# Ranking nanobody variants against thioredoxin

The target is a eukaryotic thioredoxin: MVHHVKDQGDLEAKLTEAGASLVVIDFFATWCGPCKIIAPKLEELSAEYPDVVFLKVDVDECEDIATDYNISAMPTFVFIKNKEKVESFSGASYDLLKEKVLKLK

The starting nanobody, numbered sequentially rather than by an antibody scheme: DVQLVESGGGLVQPGGSLRLSCAASGFTSPIDSEGWFRQAPGKEREFIGAIYVPSGAKYYEVSEKGRFTISRDNSKNTLYLQMNSLRPEDTAVYYCAALVDMGGGPLKRYWGQGTLVTVSS

Modelled complex:
Amino acid sequence: MVHHVKDQGDLEAKLTEAGASLVVIDFFATWCGPCKIIAPKLEELSAEYPDVVFLKVDVDECEDIATDYNISAMPTFVFIKNKEKVESFSGASYDLLKEKVLKLK
Amino acid sequence: DVQLVESGGGLVQPGGSLRLSCAASGFTSPIDSEGWFRQAPGKEREFIGAIYVPSGAKYYEVSEKGRFTISRDNSKNTLYLQMNSLRPEDTAVYYCAALVDMGGGPLKRYWGQGTLVTVSS
Repeated sequence: MVHHVKDQGDLEAKLTEAGASLVVIDFFATWCGPCKIIAPKLEELSAEYPDVVFLKVDVDECEDIATDYNISAMPTFVFIKNKEKVESFSGASYDLLKEKVLKLK
Repeated sequence: DVQLVESGGGLVQPGGSLRLSCAASGFTSPIDSEGWFRQAPGKEREFIGAIYVPSGAKYYEVSEKGRFTISRDNSKNTLYLQMNSLRPEDTAVYYCAALVDMGGGPLKRYWGQGTLVTVSS
């Protein structure tokens, strides 16, 4: 299940709860076509890897979070372990997304 | 060089209508989507709706679907927002935004400067 982040406090709580588990953040916008295309595949991936924490951030709802992560393109996937960003990429590539999850989990 | 310029804002009475324009210029990559947002005093910016430029498909925030209509004149590279039955709570700065294809899948977002709409007697 992909958690829709509500605000900065919600994000911080999820990062803390994750501990050493991999966190994947999908930065998206509701009117972004590529974002919509990959969204159901991200849900599938979250069900396949329940030990990985999957989050999504609407850049139009959470502009402060998007600014903090320097998000300028969408979708952008950010990979976090122990509250540190370890990787990111932009674009709706499910193959690359799954590759990074498998490598980093 | 890239610009989104809104126009058509102003003072309008409740029940009135207003049409906003957003002229896009300087973009060398294709505009994928264009949309309208607004920000009322003391509130967060909210999405109104957008157009997928290649097909003309439209997306609206559900609460605004009946009163606001988005359209685009592709030959003028101009987005429009037709607002009808205006209410005082529609008072806000209205922003145009574009998602531009960067040639590899990701879309980059650009903002206009905003145009003020005041609905008041």

Every structure and outcome here is a computed prediction, with nothing measured at the bench.

## CDR3 and the target's Cys32, Pro34 and Met74

The predicted verdict on the first variant, Tyr59Trp in CDR2 with Leu107His in CDR3, is greatly reduced binding. In the starting design, our baseline, Leu107 lies against target Cys32 and Pro34 and shares a backbone hydrogen bond with target Met74, while Tyr59 only grazes target Lys36. The variant cannot be placed reliably on the target. Polar histidine may suit that nonpolar patch poorly, though either mutation could be responsible.

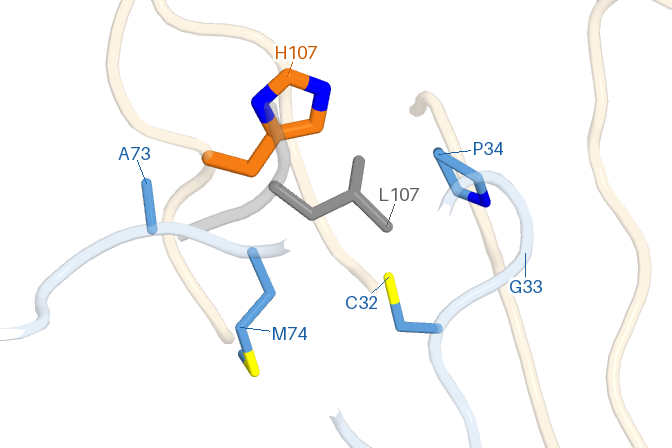
Leu107His beside target Cys32, Pro34 and Met74, with the old side chain gray, the new one orange and target residues blue. The close-ups each come from a single predicted structure, whose polar contacts are dashed; only those that persist from model to model count as bonds in the text.

With Ala98Tyr and Leu107Gln, both in CDR3, predicted affinity falls sharply, and again no dependable pose emerges. Ala98 only brushes target Trp31 in the baseline. Tyrosine may be too large there, or glutamine's amide may be a poor substitute for leucine's hydrocarbon.

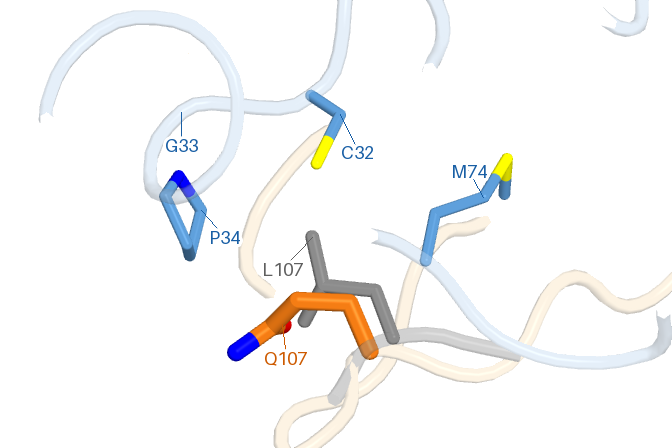
Leu107Gln with target Cys32, Gly33, Pro34 and Met74.

After Leu107Trp and Arg109Val in CDR3, the nanobody is expected to bind far more loosely. Baseline Arg109 forms a salt bridge with target Asp60 and leans on target Met74. Valine cannot supply that charge, and tryptophan may crowd the leucine's site, but the variant's placement is too uncertain to tell.

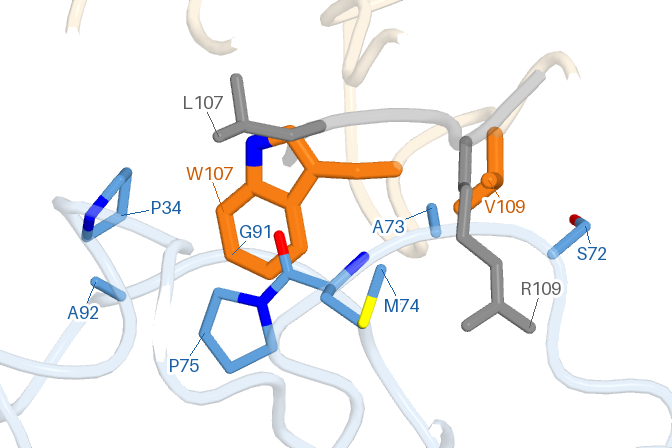
Leu107Trp and Arg109Val laid onto the baseline pose, near target Pro34, Ser72, Met74 and Gly91.

## CDR2 and the contact with target Ser72

For the variant combining Tyr59Trp with Lys108Leu in CDR3, the modelled strength of binding shrinks. Both positions actually gain contact: Trp59 reaches target Thr30 and Trp31, and Leu108 rests on target Ala73, where lysine only skimmed Ser72 and Ala73. Meanwhile, binder Leu107 loses touch with target Cys32. These changes do not clearly explain the decline.

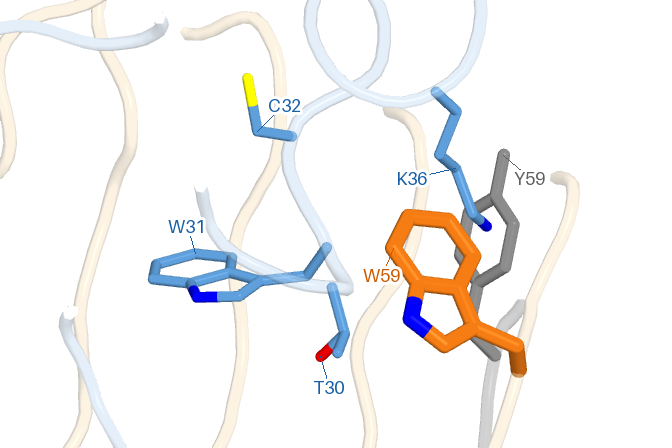
Tyr59Trp with target Thr30, Trp31, Cys32 and Lys36.

Versus the baseline, the variant with Pro54Ala in CDR2 and Lys108Gln is predicted to be much the stronger binder. Gln108 settles against target Ser72 and hydrogen bonds to it, including to its backbone, a natural role for an amide that both donates and accepts. Position 54 makes no lasting contact before or after, but nearby Tyr52 gains packing and a hydrogen bond to the backbone of target Trp31, and Tyr59 now meets target Thr30.

Removing proline may let CDR2 relax, although the two mutations cannot be credited separately. Leu107 loses target Cys32 here too, so that contact seems dispensable. Both mutations go into the new baseline.

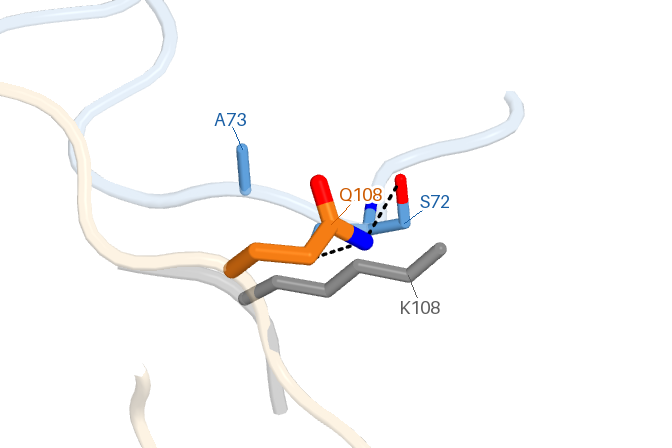
Lys108Gln beside target Ser72 and Ala73.

## Around target Trp31 and Cys32

Ser33Trp in CDR1 with Ala50Ile in CDR2 is a large predicted loss for binding. Both small original residues sit against target Trp31, and the variant has no trustworthy pose. A reasonable inference is that the larger side chains fill the space the target's indole ring needs.

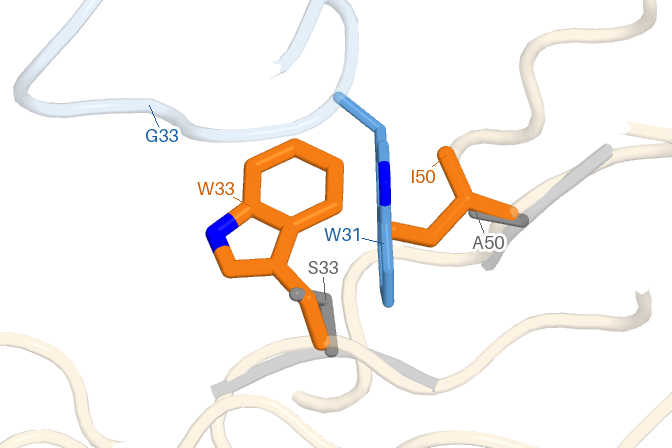
Ser33Trp and Ala50Ile laid onto the baseline pose, with target Trp31 and Gly33.

The computed verdict on Leu99Met and Gln108Asn, both in CDR3, is much weaker binding. Met99 keeps leucine's contacts with target Trp31 and Cys32 and adds Met74. Asn108, one methylene shorter than glutamine, loses the hydrogen bonds to target Ser72, and neighbouring Arg109 loses its own backbone bond to that serine.

Elsewhere, binder Tyr52 shifts its hydrogen bond from the backbone of target Trp31 to that of Thr30, Ser33 bonds to the Trp31 backbone, and Leu107 regains target Cys32. These additions may simply fail to make up for the losses at Ser72.

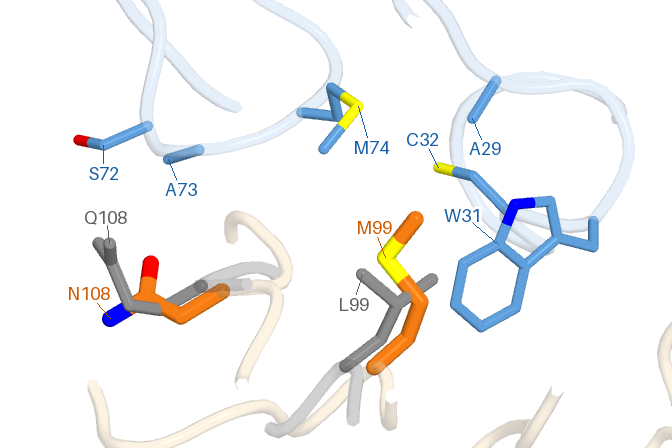
Leu99Met and Gln108Asn with target Trp31, Cys32, Ser72 and Met74.

With Ser29Asn and Ser33Ala in CDR1, predicted affinity stays about where it was, and the baseline is kept. Position 29 has no consistent target contact in either form, and Ala33 touches target Trp31 as serine does. This suggests that position 33 can do without its hydroxyl.

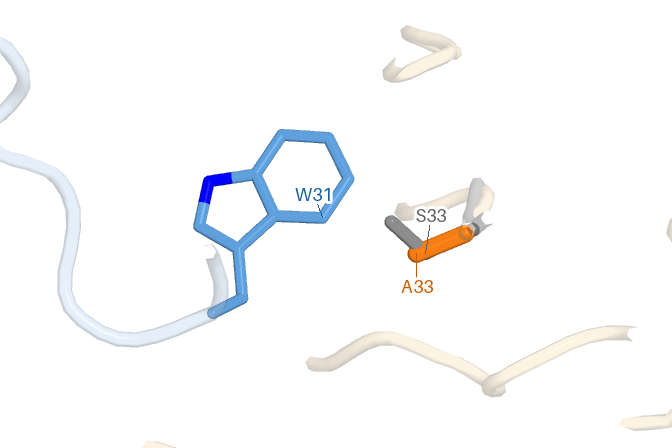
Ser33Ala beside target Trp31.

After Leu99Thr and Gln108His, the nanobody is predicted to bind much more loosely, with no reliable placement. Threonine offers target Trp31 and Cys32 less nonpolar surface than leucine, and histidine's ring may not reproduce glutamine's hydrogen bonds to target Ser72.

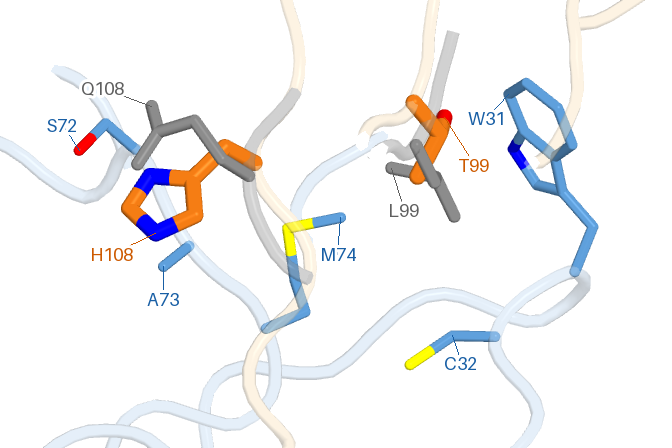
Gln108His and Leu99Thr with target Trp31, Cys32, Ser72 and Ala73.

For the Tyr59Asn and Leu99Val variant, computed binding strength drops steeply, and the pose is unresolved. Both mutations shorten side chains that touch the target in the baseline, Tyr59 at Thr30 and Leu99 at Trp31 and Cys32. Lost reach is therefore a plausible cause.

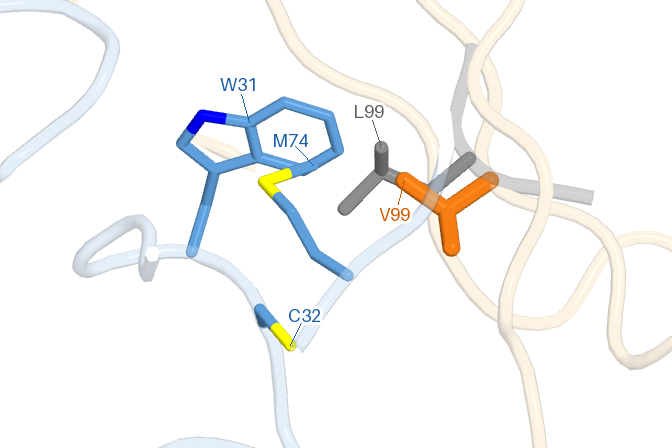
Leu99Val with target Trp31, Cys32 and Met74.

Against the baseline, the Ser33Phe and Leu107Phe variant is expected to be by far the weaker binder. It gives no credible pose to inspect. Phenylalanine keeps position 107 hydrophobic, so the trouble may be its shape beside target Pro34, or the extra bulk of Phe33 beside target Trp31.

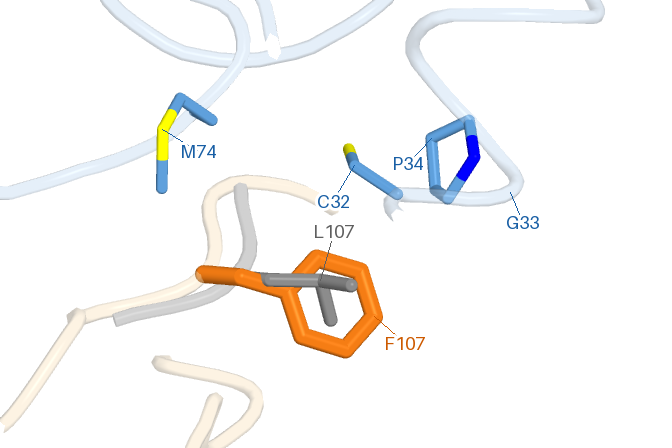
Leu107Phe with target Cys32, Gly33, Pro34 and Met74.

Tyr52Lys in CDR2 with Leu107Tyr is a heavy loss for modelled binding. Tyr107 preserves both the contact with target Pro34 and the backbone bond to Met74. Lys52, however, gives up tyrosine's packing against target Trp31 and its hydrogen bonds to the Trp31 backbone and Lys36, while binder Tyr59 leaves target Thr30. The visible damage is in CDR2, where target Lys36 might repel a lysine, though Tyr107 could also contribute.

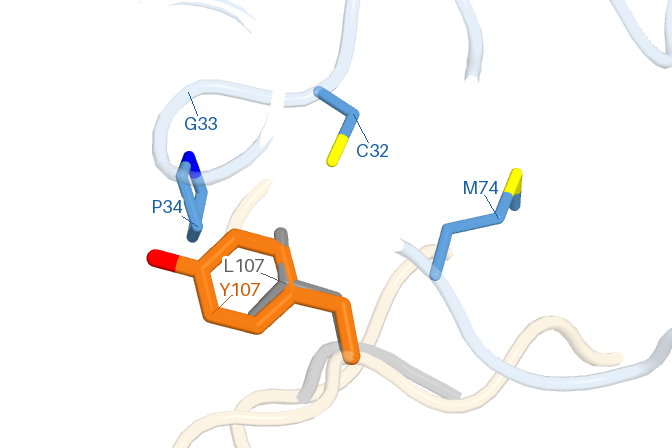
Leu107Tyr beside target Cys32, Pro34 and Met74.

The predicted verdict on Leu99Glu with Arg109Leu is severely reduced binding. With no dependable pose, the explanation rests on baseline contacts: glutamate would bury a charge beside target Trp31, and leucine cannot replace the salt bridge to target Asp60.

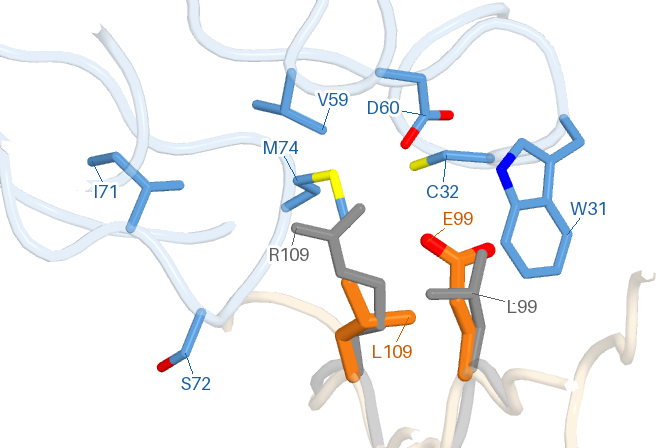
Leu99Glu and Arg109Leu laid onto the baseline pose, near target Trp31, Asp60, Ser72 and Met74.

With Glu34Lys in CDR1 and Leu99Ile, modelled affinity falls a long way, and the binding geometry is uncertain. Glu34 has only glancing contact with target Trp31, but reversing its charge could disturb the nanobody's own loops. Isoleucine branches closer to the backbone than leucine and may fit that same tryptophan less well.

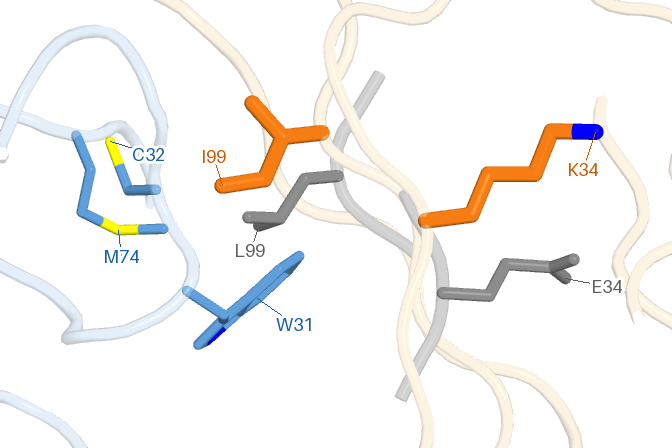
Leu99Ile and Glu34Lys with target Trp31, Cys32 and Met74.

## CDR3 along target Ser72 and Ser90 to Ala92

After Ala97Pro and Gly105Asp in CDR3, the nanobody is expected to bind far less tightly. Pro97 retains alanine's contact with target Trp31, and Asp105 lies against target Gly91 and Ala92, where glycine only brushed Pro34 and Gly91. The contacts do not explain the loss. Backbone strain is possible, since adding proline and removing glycine both restrict a chain.

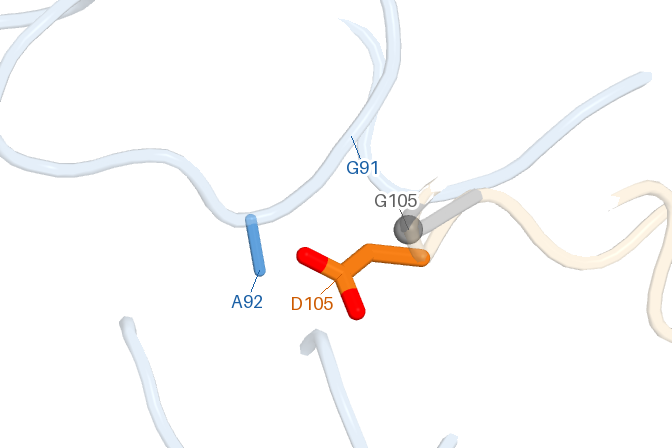
Gly105Asp beside target Gly91 and Ala92.

For Gly105Asp paired instead with Gln108Arg, predicted binding strength declines. Asp105 again meets target Gly91 and Ala92, while Arg108 merely skims target Ser72 and Ala73 and lacks glutamine's hydrogen bonds. Those missing bonds may matter, but the aspartate, present in both weaker variants, is also suspect.

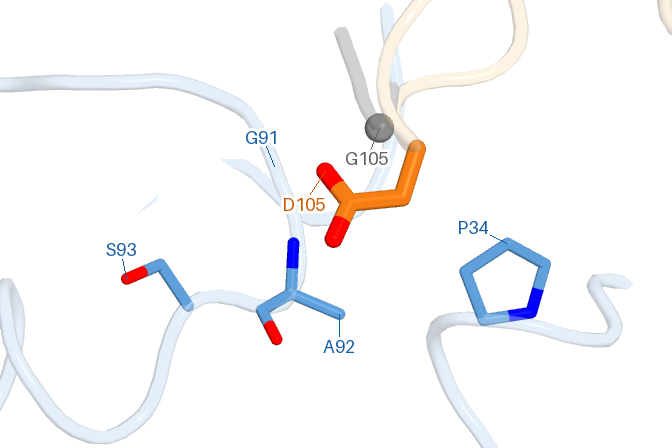
Gly105Asp with target Pro34, Gly91, Ala92 and Ser93.

Compared with the baseline, the Gln108Glu and Arg109Glu variant is predicted to be the weaker binder. It adopts a different pose, with Glu108 making no stable contact and Glu109 against target Pro34. Their bonds to target Ser72 and the salt bridge to Asp60 are gone, perhaps because Asp60 repels the new carboxylates.

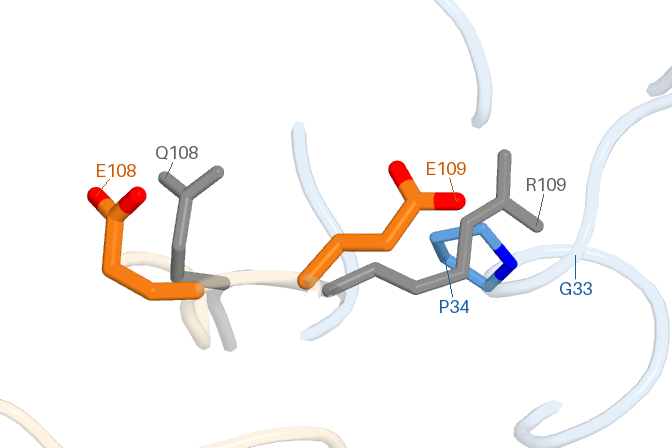
Arg109Glu and Gln108Glu near target Gly33 and Pro34, with the old binder laid onto the new pose.

Ser29Asn together with Pro106Leu in CDR3 is a predicted gain for binding, and both are carried forward. Position 29 still has no steady partner. Leu106 keeps proline's contacts with target Ser90 and Gly91 and also reaches Ala73. Binder Gly104 and Gly105 gain backbone hydrogen bonds to target Ala92, and framework Arg45 adds packing against its salt-bridge partner, target Glu63. Replacing proline may free the loop to align with the target's backbone, but Pro106Leu is never tried alone, so the gain belongs to the pair.

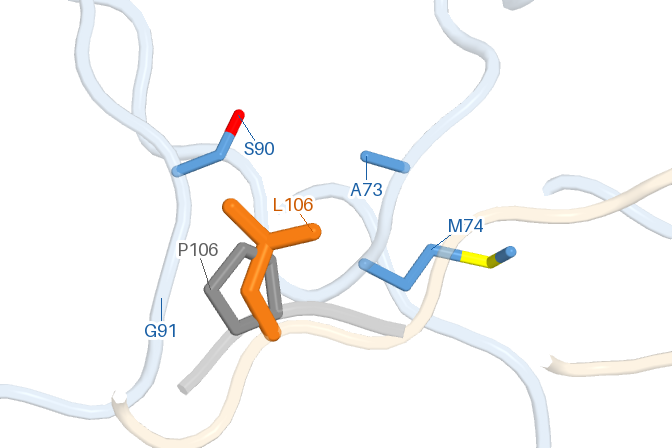
Pro106Leu with target Ala73, Met74, Ser90 and Gly91.

## The whole interface

The best design carries Ser29Asn, Pro54Ala, Pro106Leu and Lys108Gln. It has a confidently modelled interface and is predicted to bind far better than the start.

Its sequence: DVQLVESGGGLVQPGGSLRLSCAASGFTNPIDSEGWFRQAPGKEREFIGAIYVASGAKYYEVSEKGRFTISRDNSKNTLYLQMNSLRPEDTAVYYCAALVDMGGGLLQRYWGQGTLVTVSS

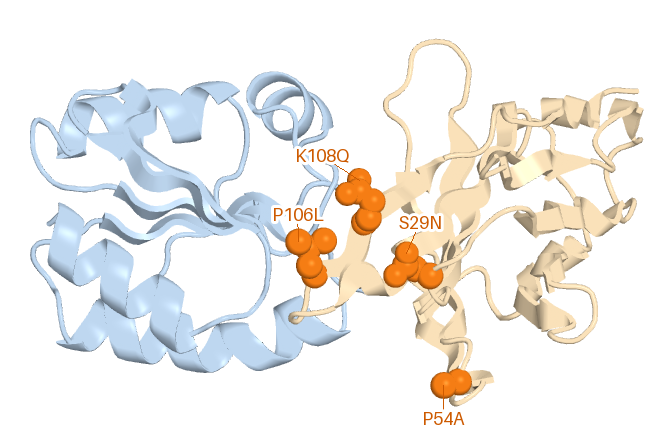
The final complex, with the target pale blue, the binder pale orange and the side chains that differ from the start as orange spheres.

The predictions favor a binder that surrounds target Trp31 while leaving it room. That means small residues at 33, 50 and 97, tyrosine at 52 and leucine at 99, alongside the unvaried framework residues Phe37 and Phe47, with Tyr59 against target Thr30. In CDR3, they favor glycines at 104 and 105 beside target Ala92, leucines at 106 and 107 for nonpolar packing, glutamine at 108 to hydrogen bond with target Ser72, and arginine at 109 to pair with target Asp60. Framework Arg45 provides another salt bridge, to target Glu63.

Since all mutations come in pairs, rules for single positions remain inferences. Within that limit, the predictions argue against bulk at binder positions 33 and 50, aromatic or polar residues at 107, loss of the positive charge at 109, and even close substitutes for Leu99 or Gln108. Added contact alone is a poor guide, as the favored variants combine their packing with new hydrogen bonds to the target's backbone.